# Shaping a Minibinder Against a DjlA N-Terminal Domain Protein

The target was a co-chaperone DjlA N-terminal domain-containing protein from Hyphomonadaceae, or possibly one domain of it: MSDVQIIFTPTTTEKATTPLDLDEIARDFQSNTDWNIPEAYMCLILSAAFADGELAAEEKQEIAALVMRSRTMKRLDQSELAKVNATVNERLHSRPNGLAEACSSIPVDMRLSVFAHCVDIVLADGELRQSEADFLNRITSMLRLDADKAKQVLTVVMLKNRY

The starting design was a minibinder of 90 residues: SSRYMKNGEPDAEQFRPQFPKLSDEGFREFAAFVRRLVRDYRRAAAEGTLAARERLAEIVRRELRDLGMKHPNFKPMTALAVIRELLADE

Predicted starting complex, target first:
Amino acid sequence: MSDVQIIFTPTTTEKATTPLDLDEIARDFQSNTDWNIPEAYMCLILSAAFADGELAAEEKQEIAALVMRSRTMKRLDQSELAKVNATVNERLHSRPNGLAEACSSIPVDMRLSVFAHCVDIVLADGELRQSEADFLNRITSMLRLDADKAKQVLTVVMLKNRY
Amino acid sequence: SSRYMKNGEPDAEQFRPQFPKLSDEGFREFAAFVRRLVRDYRRAAAEGTLAARERLAEIVRRELRDLGMKHPNFKPMTALAVIRELLADE
Repeated sequence: MSDVQIIFTPTTTEKATTPLDLDEIARDFQSNTDWNIPEAYMCLILSAAFADGELAAEEKQEIAALVMRSRTMKRLDQSELAKVNATVNERLHSRPNGLAEACSSIPVDMRLSVFAHCVDIVLADGELRQSEADFLNRITSMLRLDADKAKQVLTVVMLKNRY
Repeated sequence: SSRYMKNGEPDAEQFRPQFPKLSDEGFREFAAFVRRLVRDYRRAAAEGTLAARERLAEIVRRELRDLGMKHPNFKPMTALAVIRELLADE
């Protein structure tokens, strides 16, 4: 326990053959879909808000709207946001695999963060219904998240919302 | 040298056409990033360590993510193709 140095050994002064590996970075952004990042992000948020189906959705819609005003999304003006919202709603009605396409379009380093927003939305009333649990399991798979990390996120959000 | 370089510096006019739907503001931000990236790449190459490489990779990921979030018509894979061409001679 007292040997923290093993865990935090300074990263090496090892030599690198190139200063940047663009193929490695490309794998984080590779997508075969027509979703841009705001569209994919909104798709997950809206899907989380409506995960249990019907129109007790006013609470979840309000929560989704607040998340959409997050630091990352608030840079879009109202016209751009309306276009993103219209595109996402149309695709969710017309594409059976829309959610999976959107998940594959989220950059890898954003995926756990977007998942955490989805967890926060589905837990807004303090309960996790079966349809919401099924939704979280689906996007954990579609985002290719580490299951242990996804479970840790769920545990923390449940704790945050307990009181 | 790269078709996107002029006198050792990025020549934004040469790669502007790769982003036909990107706003002028979005393109200015990308071009500014590219100028910084070339300098940072040269610095990382001079240091020559895995630590420098990891730091540069995180800067690039963060910027591509941020531009993609801010500018809906910014395509990270197109940007990476331009960056690859820019750095081909470095």

The site began with a target loop running from Thr13 to Leu20 and continued along a helix bearing Leu22, Ile25, Ala26 and Phe29. Beside it lay a patch that included target Ile37, Met73 and Met110, bordered by Arg75 and Asp109. The binder covered this surface mainly with helices 3 and 4, helped by helix 2 and the connecting loops.

All structures and binding outcomes described here came from computation, and none was measured. Each candidate carried one mutation of the current lead, the best design up to that point, and was compared with it.

## Helix 4 and the loop before helix 3

The first candidate, P76D, was expected to be a weaker binder than the starting design, which remained the lead. Binder Pro76, in helix 4, had rested against target Phe29. Aspartate still reached that ring, but the neighbouring binder Met77 lost its contacts with target Ala26, Phe29 and Gln30, while binder Arg65 gained one with target Pro107. A charge beside the aromatic ring probably disturbed the seating of helix 4.

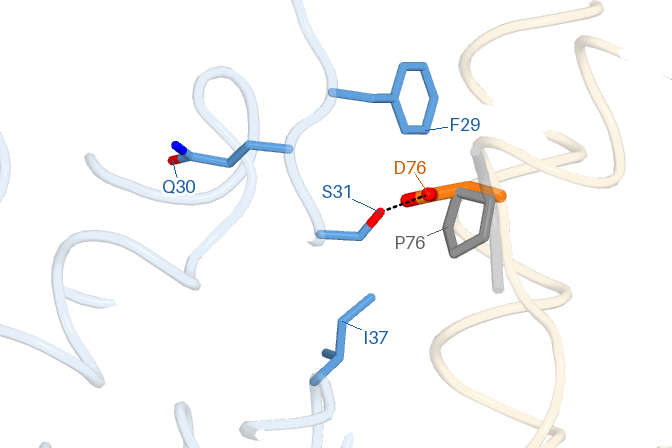
P76D near target Phe29, Gln30 and Ile37, with the old side chain in gray, the new one in orange and target residues in blue. In every panel, a dashed line is a polar contact in that particular model; a bond that most other predictions lack is treated as absent in the text.

With G48L, the design was expected to be a stronger binder, and it became the current lead. Binder Gly48, in the loop before helix 3, had formed a backbone-to-backbone hydrogen bond with target Ala16. Leucine preserved that bond and added packing against target Ala16, Thr18 and Pro19. The gain plausibly came from covering surface that glycine, having no side chain, left open.

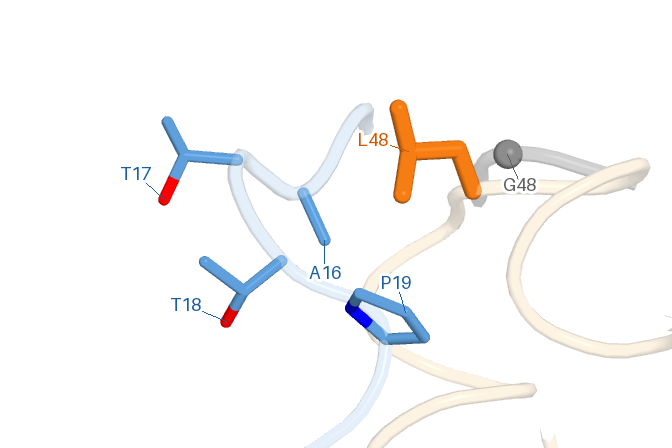
G48L beside target Ala16, Thr17, Thr18 and Pro19.

M77L gave a candidate expected to be a weaker binder, and it was set aside. In helix 4, binder Met77 had touched target Ala26, Phe29 and Gln30. Leucine no longer reached Gln30, and binder Pro72 lost contact with target Pro38. Although both side chains are hydrophobic, the longer, more flexible methionine may have followed this surface better.

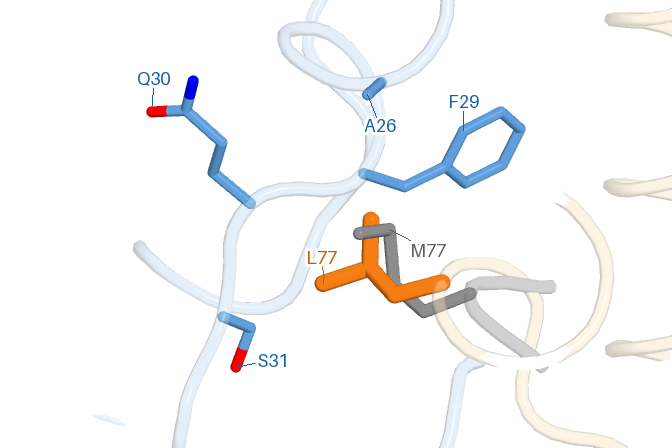
M77L with target Ala26, Phe29 and Gln30.

The L80E candidate was expected to be a far weaker binder and was dropped. Binder Leu80, also in helix 4, had packed against target Ile25 and Ala26. The variant could not be placed reliably on the target, so its contacts were unknown. A likely cause was the cost of stripping water from a carboxylate and pressing it against nonpolar side chains.

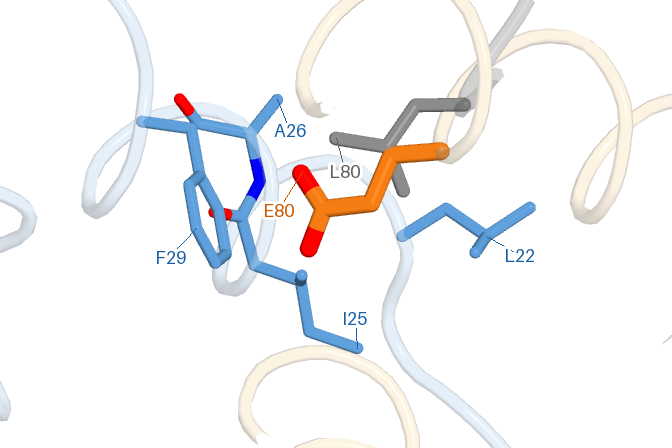
L80E laid onto the earlier design's pose, near target Leu22, Ile25, Ala26 and Phe29.

## Helix 2 and the middle of helix 3

A stronger binder was expected from A46R, which joined G48L in the current lead. Neither alanine nor arginine at this helix 2 position made a lasting contact with the target. Farther away, binder Met69 exchanged a contact with target Met110 for one with Pro38. These contacts did not explain the improvement.

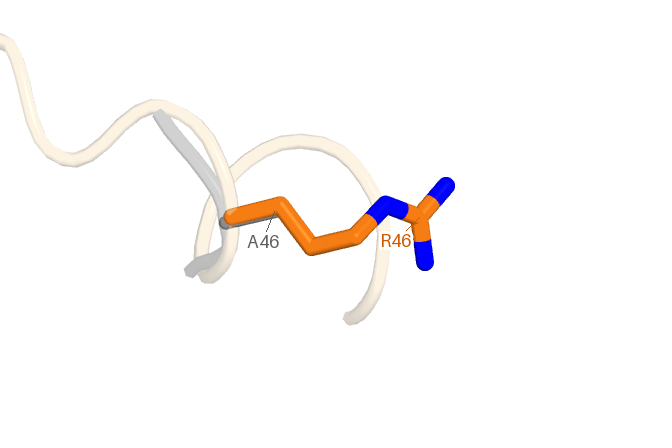
A46R on the binder, with no target residue near enough to be drawn.

L64Q was expected to make a much weaker binder, so leucine stayed. Binder Leu64, in helix 3, had lain against target Phe29, and glutamine did too. However, binder Met69 lost its packing with target Tyr41 and Met73. A close approach of like charges, between binder Glu58 and target Asp109, also disappeared without rescuing the design. The polar amide was probably a poor partner for the ring and loosened the adjoining hydrophobic patch.

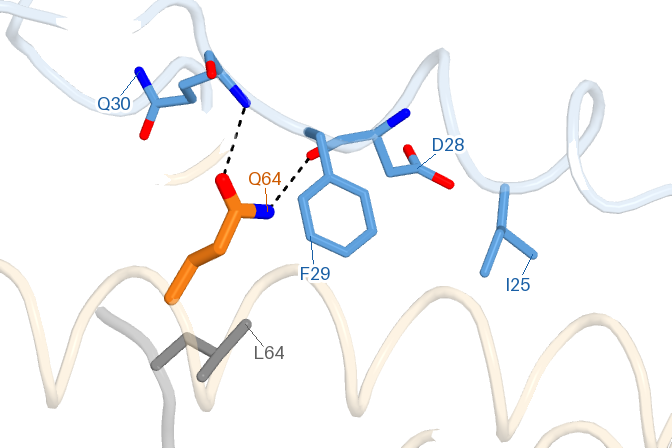
L64Q with target Ile25, Asp28 and Phe29.

## The end of helix 3

The next candidate carried K70A and was expected to be a stronger binder, making it the current lead. Binder Lys70 had packed against target Arg75, and in the starting design their positive charges had been close. Alanine kept the packing without the charge. Binder Glu29 also gained a salt bridge to Arg75, and binder Met69 switched from target Pro38 back to Met110. Relief of repulsion was a reasonable explanation, although the accompanying shifts left it uncertain.

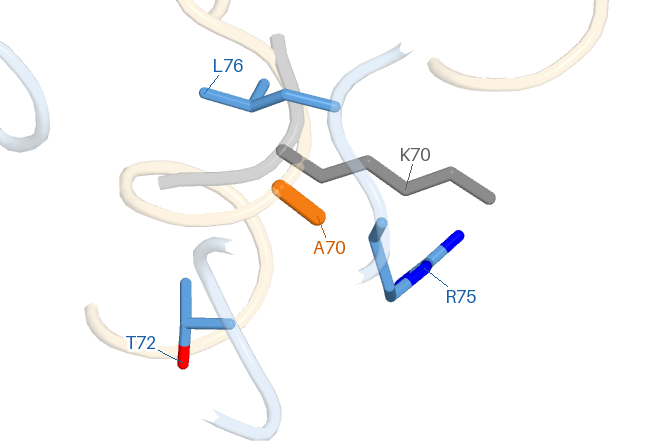
K70A beside target Thr72, Arg75 and Leu76.

For M69L, expected binding was about the same, and the current lead was retained. In this comparison binder Met69 touched target Ile37, Thr72 and Met110, whereas leucine touched Ile37, Met73 and Met110. The patch apparently accepted another hydrophobic side chain of similar size, even though the same substitution had been unfavorable at binder position 77.

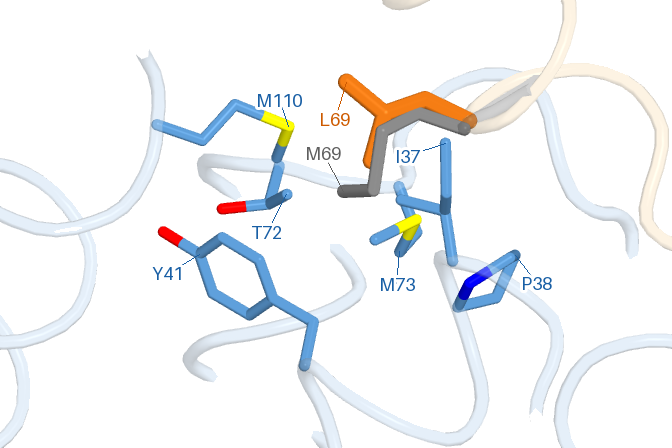
M69L among target Ile37, Thr72, Met73 and Met110.

## Charged positions around the rim

R62G was expected to be neither a stronger nor a weaker binder and was not adopted. Binder position 62, in helix 3, had no persistent contact with the target before or after the mutation. Glycine often destabilizes a helix, but no such cost was evident in this prediction.

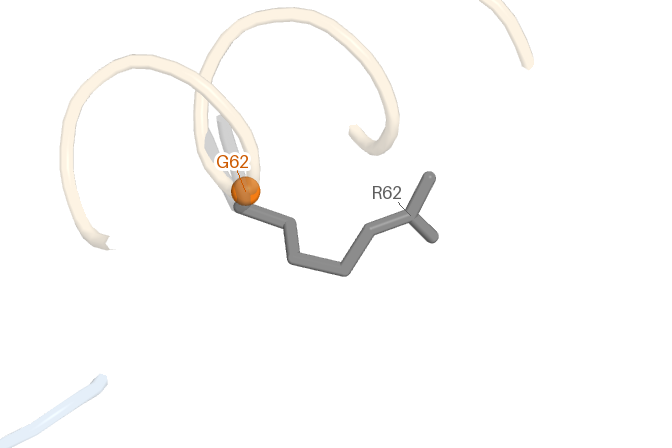
R62G on the binder, with no target residue within drawing range.

The E25Y candidate was expected to bind about as well as the current lead, which stayed in place. Binder Glu25, in helix 2, formed a salt bridge with target Arg75 in this comparison, while tyrosine only grazed that residue. The bridge seemed to contribute little, as is common for charge pairs that compete with water.

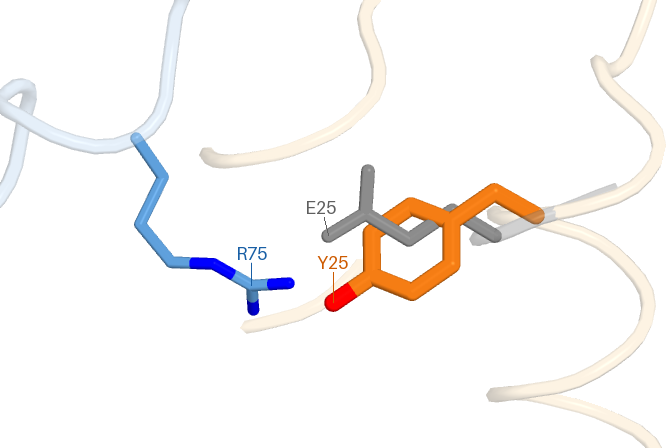
E25Y with target Arg75.

R53V left expected binding essentially unchanged and was not carried forward. Binder Arg53, early in helix 3, had hydrogen-bonded to target Thr18 and packed against Pro19 and Leu20. Valine gave up the hydrogen bond and lay against target Ala16 and Pro19. Nonpolar contact with the loop may have been sufficient at this position.

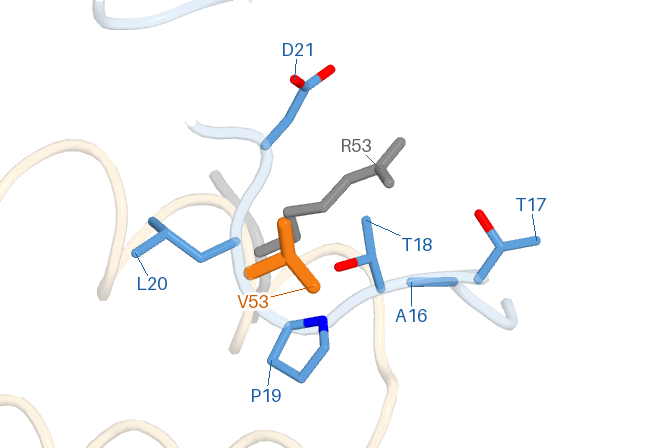
R53V along the target loop, including Ala16, Thr18, Pro19 and Leu20.

## The surface around target Phe29, Ile37 and Met110

A far weaker binder was expected from M69K, and the candidate was discarded. Where binder Met69 had fitted against target Ile37, Thr72 and Met110, lysine held no stable contact. Binder Met77 also lost touch with target Gln30. Lysine is long and flexible like methionine, but it ends in a charge. Together with the tolerated leucine, this result suggested that hydrophobic character mattered more here than exact shape.

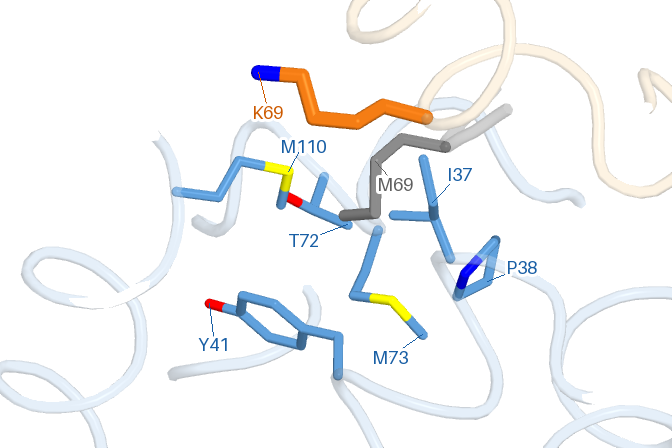
M69K with target Ile37, Tyr41, Thr72, Met73 and Met110.

R65P produced a design expected to be a stronger binder, and it took over as the current lead. Binder Arg65, in helix 3, had packed against target Phe29 and Met110 and formed a salt bridge with Asp109. Proline lost the bridge, kept the packing and added target Pro107. Elsewhere, binder Pro76 reached target Ile37 and binder Leu80 reached target Phe29, while binder Arg61 left that ring. Proline usually disrupts helices, but here its compact ring may have let helices 3 and 4 settle more closely onto the nonpolar surface.

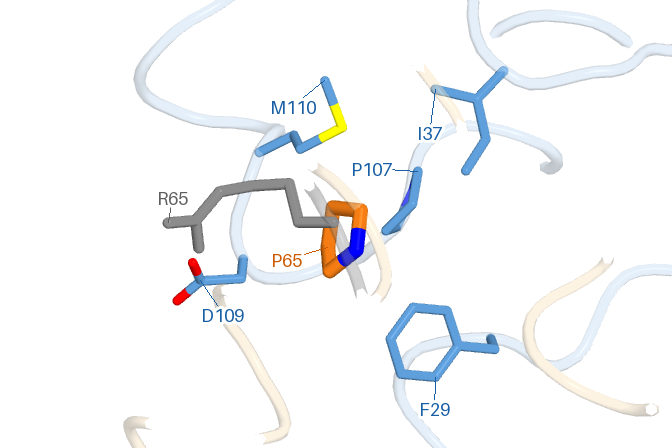
R65P near target Phe29, Pro107, Asp109 and Met110.

With P76R, the candidate was expected to be a much weaker binder, and it went no further. Binder Pro76 had by then been resting on both target Phe29 and Ile37, and the arginine variant yielded no trustworthy bound arrangement. Since aspartate had also been unfavorable, the position seemed to need a compact nonpolar residue, or proline's backbone geometry, and to suit neither charge.

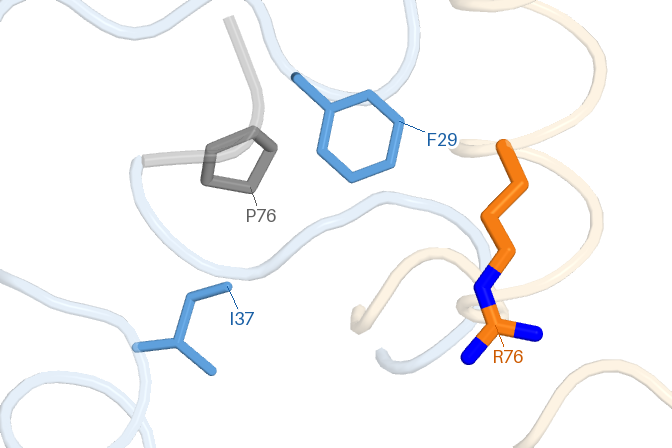
P76R laid onto the earlier design's pose, beside target Phe29 and Ile37.

## The edges at target Arg75 and Leu22

E29D was expected to give a binder of similar strength, so glutamate was kept. Binder Glu29, in helix 2, had formed a salt bridge with target Arg75, whereas the shorter aspartate made no consistent contact. This suggested that the bridge was dispensable and probably not the main source of the earlier gain from K70A.

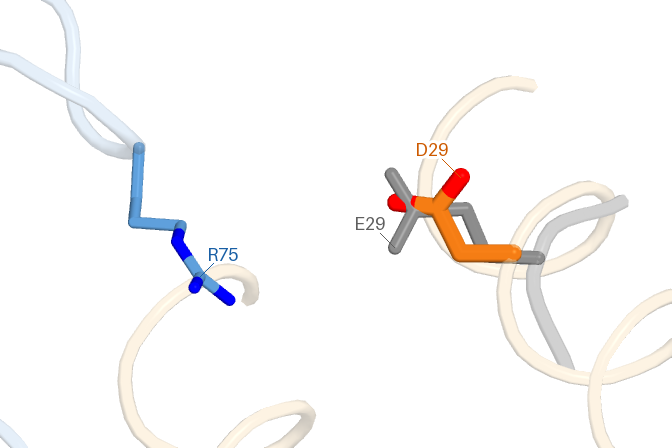
E29D with target Arg75.

The I83L candidate was expected to be about as strong a binder as the current lead and did not replace it. Binder Ile83, in helix 4, had packed against target Leu22, which leucine only brushed. Binder His71 gained a hydrogen bond to target Arg75, while binder Leu80 lost contact with target Ile25. These changes may have been minor or may have offset one another.

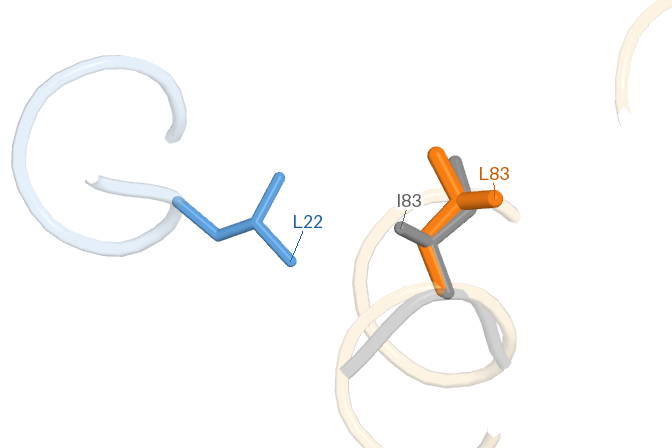
I83L beside target Leu22.

## The interface as a whole

The best design overall combined A46R, G48L, R65P and K70A. It was expected to be a far stronger binder than the starting design, and its interface was predicted with confidence.

Its sequence was: SSRYMKNGEPDAEQFRPQFPKLSDEGFREFAAFVRRLVRDYRRAARELTLAARERLAEIVRRELPDLGMAHPNFKPMTALAVIRELLADE

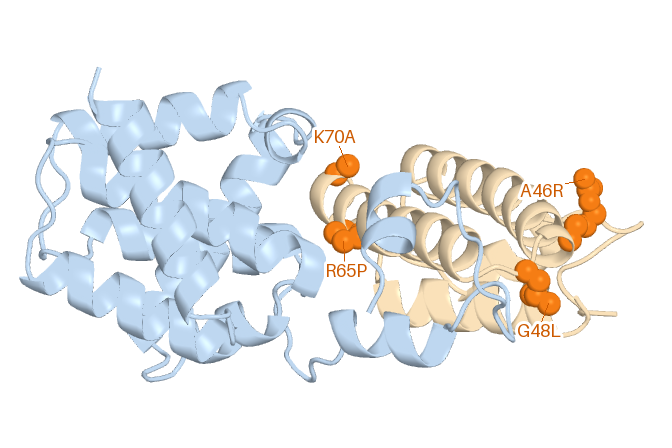
The final complex, with the target in pale blue, the binder in pale orange and the side chains that differ from the start as orange spheres.

Above all, the predictions favored nonpolar cover for target Ile25, Ala26, Phe29, Ile37 and Met110. On the binder, this meant leucine at positions 64 and 80, proline at 65 and 76, methionine in preference to leucine at 77, and either methionine or leucine at 69. Along the target loop, the favored design made backbone hydrogen bonds from binder Leu48 and Leu50 to target Ala16 and Glu14, respectively, with the Leu48 side chain adding packing that extended to target Pro19.

At the rim, the predictions favored alanine over lysine at binder position 70, next to target Arg75, and arginine at binder position 46 for reasons that remained unclear. The polar contacts of binder Glu25, Glu29, Arg53 and Arg65 could each be given up without a predicted net loss. The changes to avoid were those that put a charged or polar side chain at binder position 64, 69, 76 or 80, where every such mutation tried was expected to weaken binding, usually by a large margin.